Engineer: The target is an XRE-family HTH domain transcriptional regulator from Salinibacter ruber.

Target sequence: MTKSDLADRVREVRTEQGLTQQEVADRLGKTIQAVSKAENYTPKDGMTGFRITILEELTGEEVRGPLYEMD

Starting antibody Fv, numbered sequentially along its heavy (H:) and light (L:) chains: VH: QVQLKESGPGLVAPSQSLSITCTVSGLSLSKNSINWVRQPPGKGLEWLGMIYSSGAELYNSTLKSRLSISKDNSKSQIFLKMNSLQTIDDARYYCVRLKTLKYKPNYWGQGTLVTVSA VL: QAVVTQESALTTSPGETVTLTCRSSTGAVTGNNLVNWVQEKPDHLFTGLIGATSTRNPGVPARFSGSLIGDKAALTITGAQTEDEAIYFCALRYRGLWVFGGGTKLTVL

Backbone model:
Amino acid sequence: MTKSDLADRVREVRTEQGLTQQEVADRLGKTIQAVSKAENYTPKDGMTGFRITILEELTGEEVRGPLYEMD
Amino acid sequence: QVQLKESGPGLVAPSQSLSITCTVSGLSLSKNSINWVRQPPGKGLEWLGMIYSSGAELYNSTLKSRLSISKDNSKSQIFLKMNSLQTIDDARYYCVRLKTLKYKPNYWGQGTLVTVSA
Amino acid sequence: QAVVTQESALTTSPGETVTLTCRSSTGAVTGNNLVNWVQEKPDHLFTGLIGATSTRNPGVPARFSGSLIGDKAALTITGAQTEDEAIYFCALRYRGLWVFGGGTKLTVL
């Protein structure tokens, strides 16, 4: 999966569970702006670790396979 | 069978550092988060922090400057380090799986008693 | 800072239904708080009962149920038994932290 796919996956999982960005932010002690940034890929944004953390929090499953930069 | 087992020093001198190891069996640390919790004698429970399967860490904000959580997935071990212990840190220390998802159960270790000798 | 409040003590009898509550100082308890209930028995034996508000751990008797009632989380024991005498803690997920209540000592006479 690419790093862009990871950001898309964060948005997909959140919306599939009926959670708002604010609810995710509240759960993690982060800002809504940080959650929004996690859902919107920008090359070299430094958000890969946070995206993985969100997915673990919401799904409990590890991110499978290597992560590729698609830039 | 899932088992969490804490191993610590028992006695610690004031101002010294505490190191506790949680050894996990029946769970993969690459797939499961683990929390640290303590219970002072005769008191309630206090959450200290957690480590995600990814290695990301969260800490109790009042204790954050003194705490460090780390792990070694290959050894199935999680480590708690706490600096600058005082008698207020007397407690039984537990590693714990707290449930965030329907399909992953809670698990508690037996705890290890830590006494700060004054 | 979130403060989580539980009844300090409750007394029940075998066969009765008892409900323990868990309230947050920050507002209504919701599913986003992922409430956990844990039982403490002598000597320092902790058993996770319920997580994610209402989901029982494997092996936990069906008489234990978790729910949201009004603005609080609740642990209901339907048909209490003498071995249910214990201290019960709730924990809430709040702003990246887990916050424990003070615990309820349940006596079964």
């Amino acid at each position: 999966m690419t790093k862009s796919d990871l950001a898309d996956r964060v948005r997909e999982v959140r919306t599939e569970q009926g959670l708002t960005q604010q609810e995710v932010a509240d759960r993690l002690g982060k800002t809504i702006q940080a959650v929004s940034k996690a859902e919107n890929y920008t090359p070299k944004d430094g958000m890969t670790g946070f995206r993985i953390t969100i997915l673990e929090e919401l799904t409990g499953e590890e991110v499978r396979g290597p992560l590729y930069e698609m830039d | 069978q899932v088992q969490l087992k804490e191993s610590g020093p028992g006695l610690v001198a004031p101002s010294q550092s505490l190191s506790i190891t949680c050894t996990v069996s029946g769970l993969s640390l690459s797939k499961n988060s683990i929390n640290w919790v303590r219970q002072p004698p005769g008191k309630g429970l206090e959450w200290l922090g957690m480590i995600y399967s990814s290695g990301a860490e969260l800490y109790n904000s009042t204790l954050k400057s003194r705490l460090s959580i780390s792990k070694d997935n290959s050894k199935s071990q999680i480590f708690l380090k706490m600096n600058s212990l005082q008698t207020i840190d007397d407690a039984r220390y537990y590693c714990v799986r707290l449930k965030t998802l329907k399909y992953k159960p809670n698990y508690w270790g037996q705890g290890t008693l830590v006494t700060v000798s004054a | 800072q979130a403060v989580v409040t539980q009844e300090s003590a409750l007394t029940t009898s075998p066969g009765e239904t008892v409900t323990l509550t868990c309230r947050s100082s920050t507002g209504a308890v919701t599913g986003n708080n992922l409430v956990n209930w844990v039982q403490e028995k002598p000597d320092h034996l902790f058993t996770g009962l319920i997580g994610a508000t209402s989901t029982r751990n494997p092996g936990v008797p069906a008489r234990f149920s978790g729910s949201l009632i009004g603005d609080k989380a609740a642990l209901t024991i339907t048909g209490a038994q003498t071995e249910d005498e214990a201290i019960y803690f709730c924990a809430l997920r709040y702003r990246g932290l887990w916050v424990f209540g003070g615990g309820t000592k349940l006596t079964v006479l």

Analyst: All structures and binding outcomes here are computer predictions, not measurements.

Engineer: What happens with H:Thr100 to Arg and L:Asn32 to Tyr?

Analyst: Predicted binding is much weaker. In the starting design, H:Thr100 in CDR-H3 only grazes target Glu57, while L:Asn32 in CDR-L1 lies against target Glu23 and hydrogen-bonds to its backbone and to target Arg27. The mutant has no reliable placement on the target. Both replacements are bulkier and may crowd the interface, but their effects can't be separated.

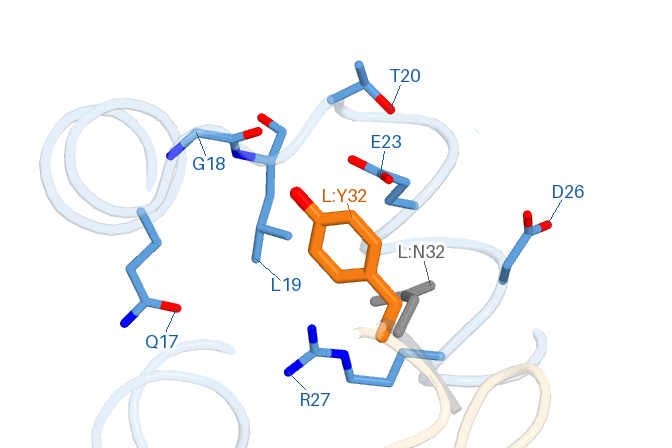
L:Asn32 to Tyr is overlaid on the earlier pose near target Glu23, Asp26 and Arg27, with the old side chain gray, the new one orange and target residues blue. The close-ups each come from a single predicted structure, whose polar contacts are dashed; a bond that most other predictions lack is treated as absent in the text.

Engineer: How about H:Leu101 to His with L:Arg93 to Glu?

Analyst: The calculation strongly disfavors the pair. H:Leu101 in CDR-H3 rests on target Thr59 and Gly60. L:Arg93 in CDR-L3 forms a salt bridge with target Glu57 and a hydrogen bond to the backbone of target Arg27. The mutant's contacts are uncertain, but Glu would face Glu57 with a like charge, making it the likelier culprit.

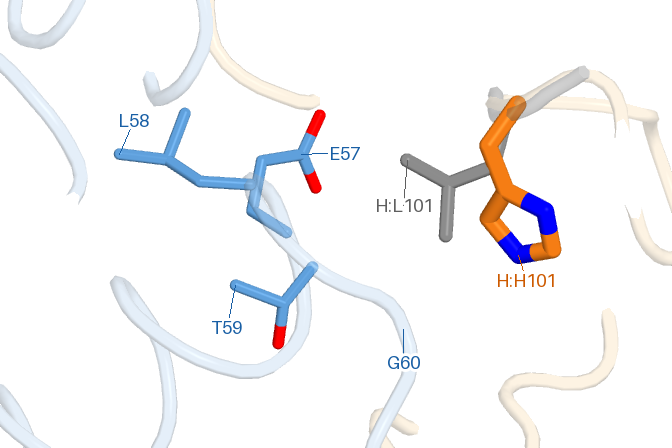
H:Leu101 to His is overlaid on the earlier pose beside target Leu58, Thr59 and Gly60.

Engineer: And H:Ser53 to Asp on its own?

Analyst: Predicted affinity is far lower. This CDR-H2 serine hydrogen-bonds to target Glu56 through both its backbone and its side chain. Asp swaps a hydroxyl donor for a carboxylate, which probably repels Glu56, and no dependable complex emerges.

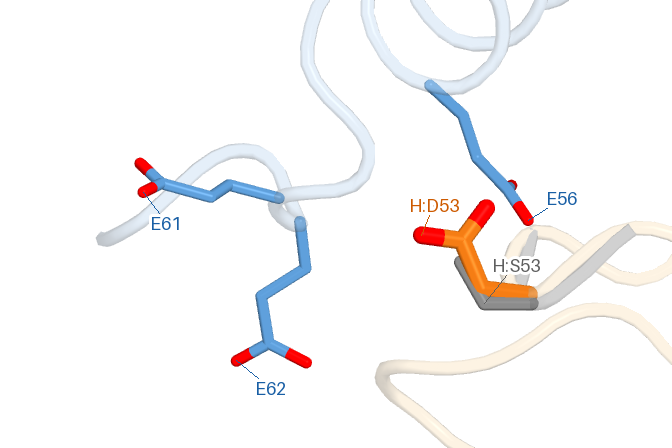
H:Ser53 to Asp is set on the earlier pose near target Glu56, Glu61 and Glu62.

Engineer: What does H:Ser53 to Gly do alongside L:Leu34 to Arg?

Analyst: The predicted effect is strongly negative, and the binding mode becomes uncertain. Gly removes the hydroxyl that bonds to target Glu56. L:Leu34 in CDR-L1 sits against target Arg27, so Arg would bring two positive charges together. Either edit could account for the loss.

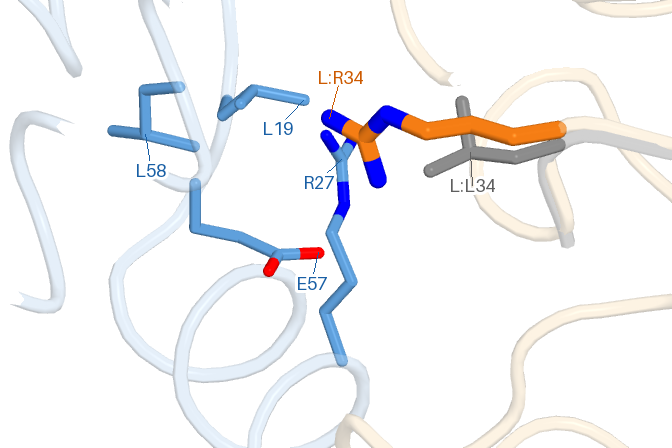
L:Leu34 to Arg is superposed on the earlier pose near target Leu19, Arg27, Glu57 and Leu58.

Engineer: What about H:Lys31 to Asp and L:Asn32 to Ile?

Analyst: Predicted binding weakens sharply. H:Lys31 in CDR-H1 just brushes target Gly60 and Glu62, where Asp would add a negative charge near an acid. Ile lacks the amide that lets L:Asn32 hydrogen-bond around target Glu23 and Arg27. Both are plausible costs, though the mutant has no trustworthy pose to check.

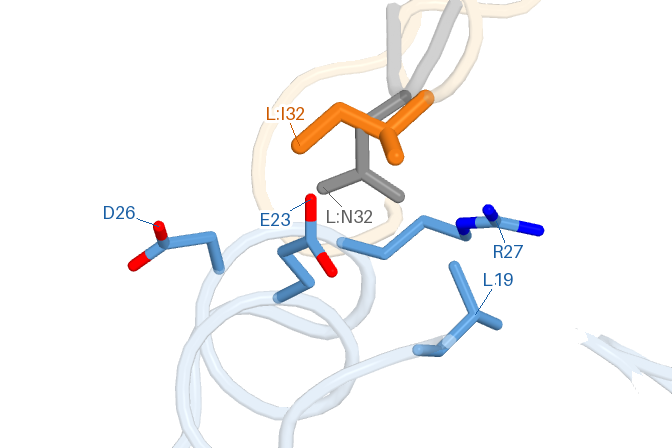
L:Asn32 to Ile is overlaid on the earlier pose beside target Glu23, Asp26 and Arg27.

Engineer: Suppose H:Leu101 to His is paired with L:Arg93 to Lys.

Analyst: Predicted affinity is much higher, and this becomes the working design. H:His101 keeps leucine's contacts with target Thr59 and Gly60, reaches Leu58, and adds hydrogen bonds to the backbone of Thr59 and Gly60. L:Lys93 retains the bond to target Arg27's backbone and the salt bridge with Glu57, and now nestles against Glu57 too.

Elsewhere, H:Lys31 gains a salt bridge with target Glu62 and H:Ser33 gains hydrogen bonds to Glu56, while H:Ser54 loses its bond to Glu56 and H:Tyr103 its bond to Thr59. Neither edit alone can claim the gain. However, this mutant differs from the earlier histidine mutant only in having Lys instead of Glu at L:93, which suggests that charge there matters greatly.

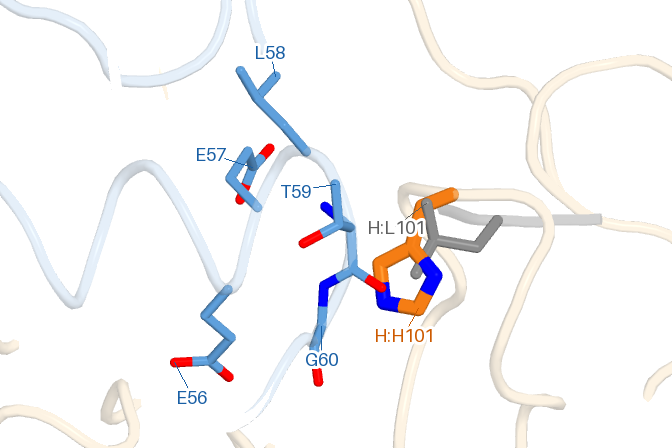
H:Leu101 to His is shown with target Leu58, Thr59 and Gly60.

Engineer: How does L:Arg95 to Gly fare?

Analyst: It is heavily disfavored by the calculation. This CDR-L3 residue makes a backbone-to-backbone hydrogen bond with target Asp26. Gly could in principle do the same, so that contact doesn't explain why the pose becomes unreliable. Perhaps a second glycine beside L:Gly96 loosens the loop, or the positive charge helps near an acidic surface.

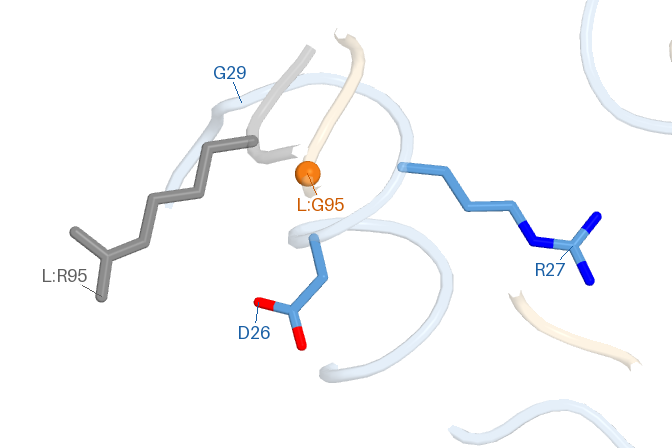
L:Arg95 to Gly is shown near target Asp26, Arg27 and Gly29.

Engineer: What comes of H:His101 to Ala with L:Lys93 to Asn?

Analyst: Predicted binding is far weaker, with no well-defined complex. Ala has neither the ring that covers target Leu58, Thr59 and Gly60 nor its hydrogen-bonding nitrogens. Asn is short and neutral, so it cannot keep the salt bridge with target Glu57. Either loss, or both, may be responsible.

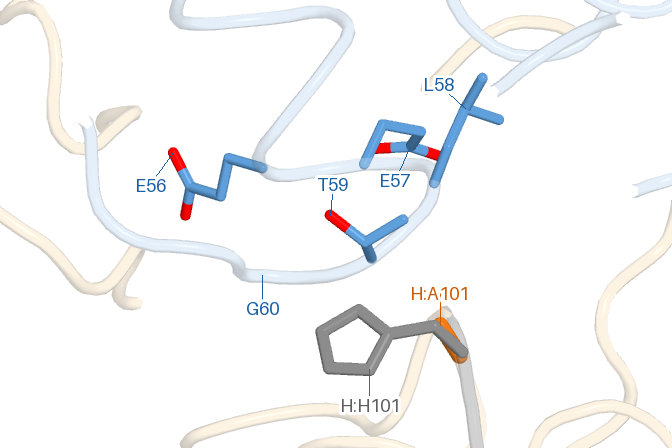
H:His101 to Ala is placed on the earlier pose beside target Leu58, Thr59 and Gly60.

Engineer: And H:Ser54 to Gln?

Analyst: The predicted effect is positive, so Gln joins the working design. In CDR-H2, the serine touches target Gly49 and Ile52 and hydrogen-bonds to Thr53. Gln keeps the first two contacts but drops that bond.

Nearby, H:Ser33 switches its hydrogen bonding from target Glu56 to Glu57, and H:Tyr52 switches from Glu57 to the backbone of Leu28. H:Lys31 also comes close to the like-charged target Arg64. The longer side chain may cover the helix surface better, but the contacts offer no clear explanation.

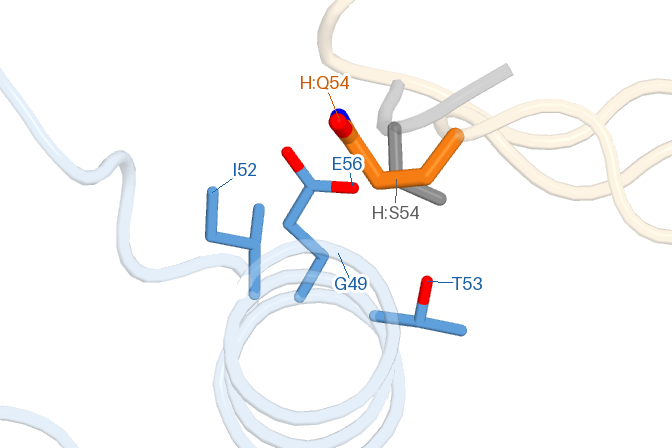
H:Ser54 to Gln is shown with target Gly49, Ile52, Thr53 and Glu56.

Engineer: What about H:Ser33 to Asn together with H:Ser53 to Phe?

Analyst: Predicted affinity falls steeply. In the working design, H:Ser33 in CDR-H1 hydrogen-bonds to target Glu57, and H:Ser53 to Glu56. Asn needs more room, and Phe is bulky and has no side-chain donor. The mutant's placement is unresolved, but these acids appear to suit small hydroxyl partners.

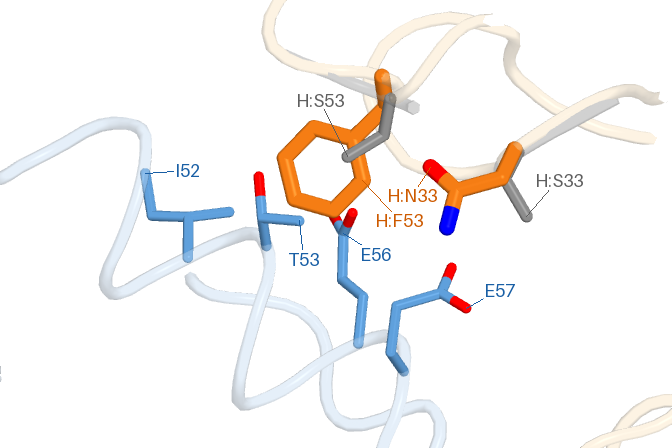
H:Ser53 to Phe and H:Ser33 to Asn are overlaid on the earlier pose near target Ile52, Thr53, Glu56 and Glu57.

Engineer: How do H:Tyr103 to Glu and L:Asn32 to Arg perform?

Analyst: The calculation disfavors them by a wide margin and yields no credible pose. H:Tyr103 in CDR-H3 leans on target Thr59, and Glu would replace its ring with a negative charge near an acidic region. Arg would replace L:Asn32's compact hydrogen-bonding amide with a long cation beside target Arg27. Tyr, Ile and Arg at L:32 all accompany large losses, though always with a second edit.

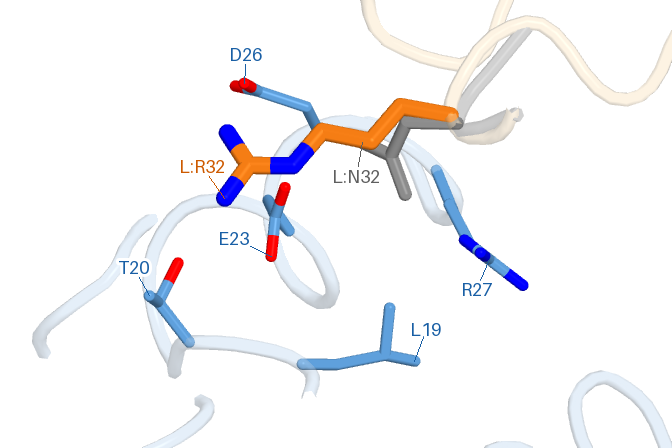
L:Asn32 to Arg is superposed on the earlier pose near target Glu23, Asp26 and Arg27.

Engineer: What does L:Gly31 to Gln do?

Analyst: Predicted binding is essentially unchanged, and the working design keeps Gly. Either residue at this CDR-L1 position only skims target Arg27, so Gln probably has little to engage. H:Ser33 returns to target Glu56 and H:Tyr52 to Glu57, which suggests that this reshuffling of hydrogen bonds matters little by itself.

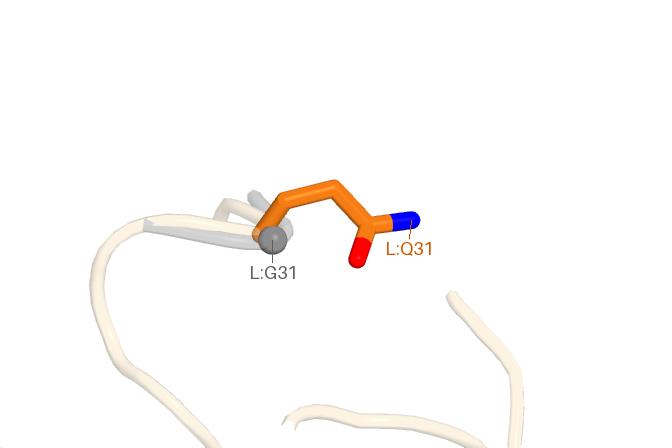
L:Gly31 to Gln is shown with no target residue near enough to be drawn.

Engineer: And H:Lys104 to Val with L:Leu34 to Phe?

Analyst: The predicted effect is large and negative. H:Lys104 in CDR-H3 contacts target Gly60 and forms a salt bridge with Glu62, which Val cannot make. Phe may be too large for the spot L:Leu34 occupies against target Arg27. With no reliable structure for the mutant, both explanations stay tentative.

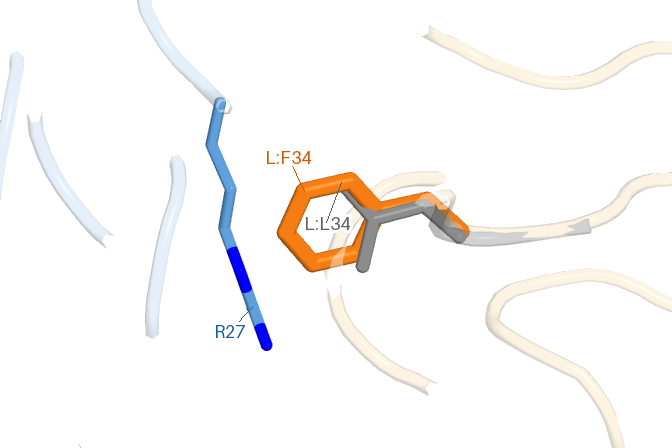
L:Leu34 to Phe is set on the earlier pose next to target Arg27.

Engineer: How about H:Lys31 to Asn with L:Leu34 to Val?

Analyst: Predicted binding is stronger, and both edits enter the working design. H:Lys31 forms a salt bridge with target Glu62 but also sits near Arg64. Asn stays against Glu62 and hydrogen-bonds to it, plausibly avoiding the repulsion. L:Val34 keeps leucine's contact with target Arg27 using a smaller side chain.

H:Ser33 again moves from target Glu57 to Glu56, and H:Tyr52 trades its bond to Leu28 for one to Glu57, while lying less closely against that acid. Which edit drives the gain remains open.

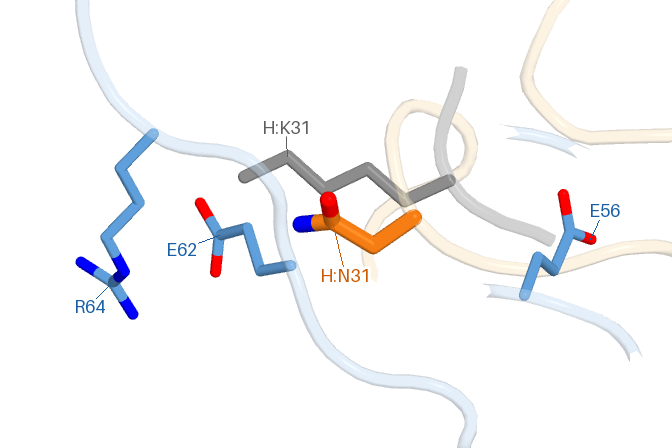
H:Lys31 to Asn is shown with target Glu56, Glu62 and Arg64.

Engineer: What happens with H:Ser53 to Asp and H:Thr100 to Pro?

Analyst: Predicted affinity is much lower, and the pose is uncertain. Asp again faces target Glu56, an edit already strongly disfavored alone. H:Thr100 now lies against target Glu57, hydrogen-bonds to its backbone, and uses its own backbone to bond with Arg27. Pro removes the hydroxyl and constrains the loop, which may add to the cost.

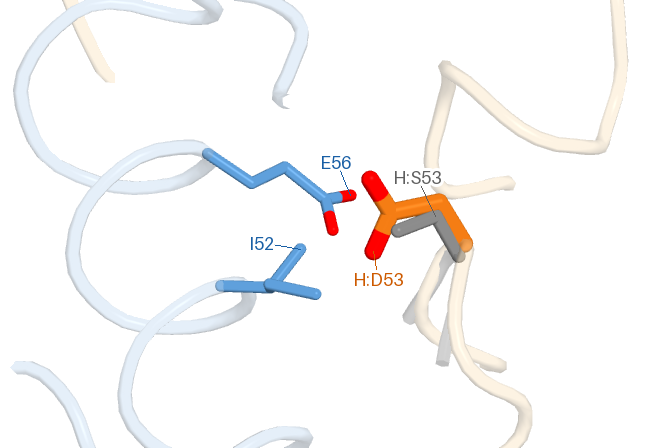
H:Ser53 to Asp is overlaid on the earlier pose near target Ile52 and Glu56.

Engineer: Which design is best overall?

Analyst: The one carrying H:Lys31 to Asn, H:Ser54 to Gln, H:Leu101 to His, L:Leu34 to Val and L:Arg93 to Lys. Its predicted binding is far stronger than the starting design's, and its interface is modelled with confidence.

Its sequence: VH: QVQLKESGPGLVAPSQSLSITCTVSGLSLSNNSINWVRQPPGKGLEWLGMIYSQGAELYNSTLKSRLSISKDNSKSQIFLKMNSLQTIDDARYYCVRLKTHKYKPNYWGQGTLVTVSA VL: QAVVTQESALTTSPGETVTLTCRSSTGAVTGNNVVNWVQEKPDHLFTGLIGATSTRNPGVPARFSGSLIGDKAALTITGAQTEDEAIYFCALKYRGLWVFGGGTKLTVL

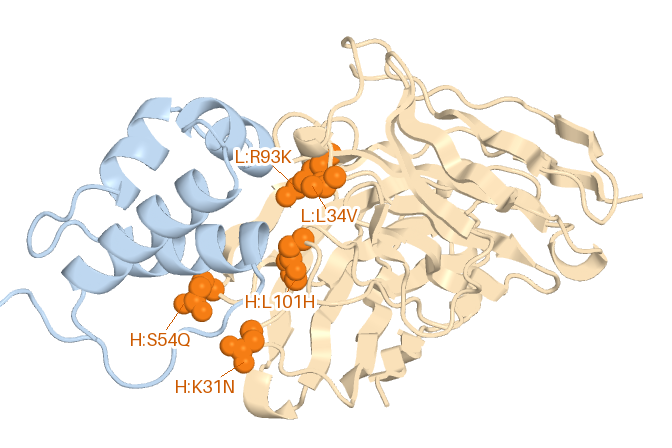
The whole final complex shows the target in pale blue, the binder in pale orange and the side chains that differ from the start as orange spheres.

Engineer: What does this target want from a binder?

Analyst: The predictions favor hydrogen-bond donors and a well-placed positive charge at target Glu56 and Glu57: serines at H:33 and H:53, with H:Tyr52, H:Thr100 and L:Lys93. Along target Leu58, Thr59 and Gly60, they favor H:His101, a ring that can both pack and bond to backbone, supported by H:Tyr103 and H:Lys104. Neutral amides suit the edges, with H:Asn31 at target Glu62 and H:Gln54 over Gly49 and Ile52.

Around target Glu23, Asp26 and Arg27, the favored arrangement is a compact amide at L:32, a modest aliphatic side chain at L:34, and backbone hydrogen bonds from L:Arg95 and L:Gly96.

The calculation most clearly disfavors Asp at H:53, Glu at L:93 and Gly at L:95. Bulky or positive replacements beside target Arg27 also look best avoided, though that evidence comes only from paired edits.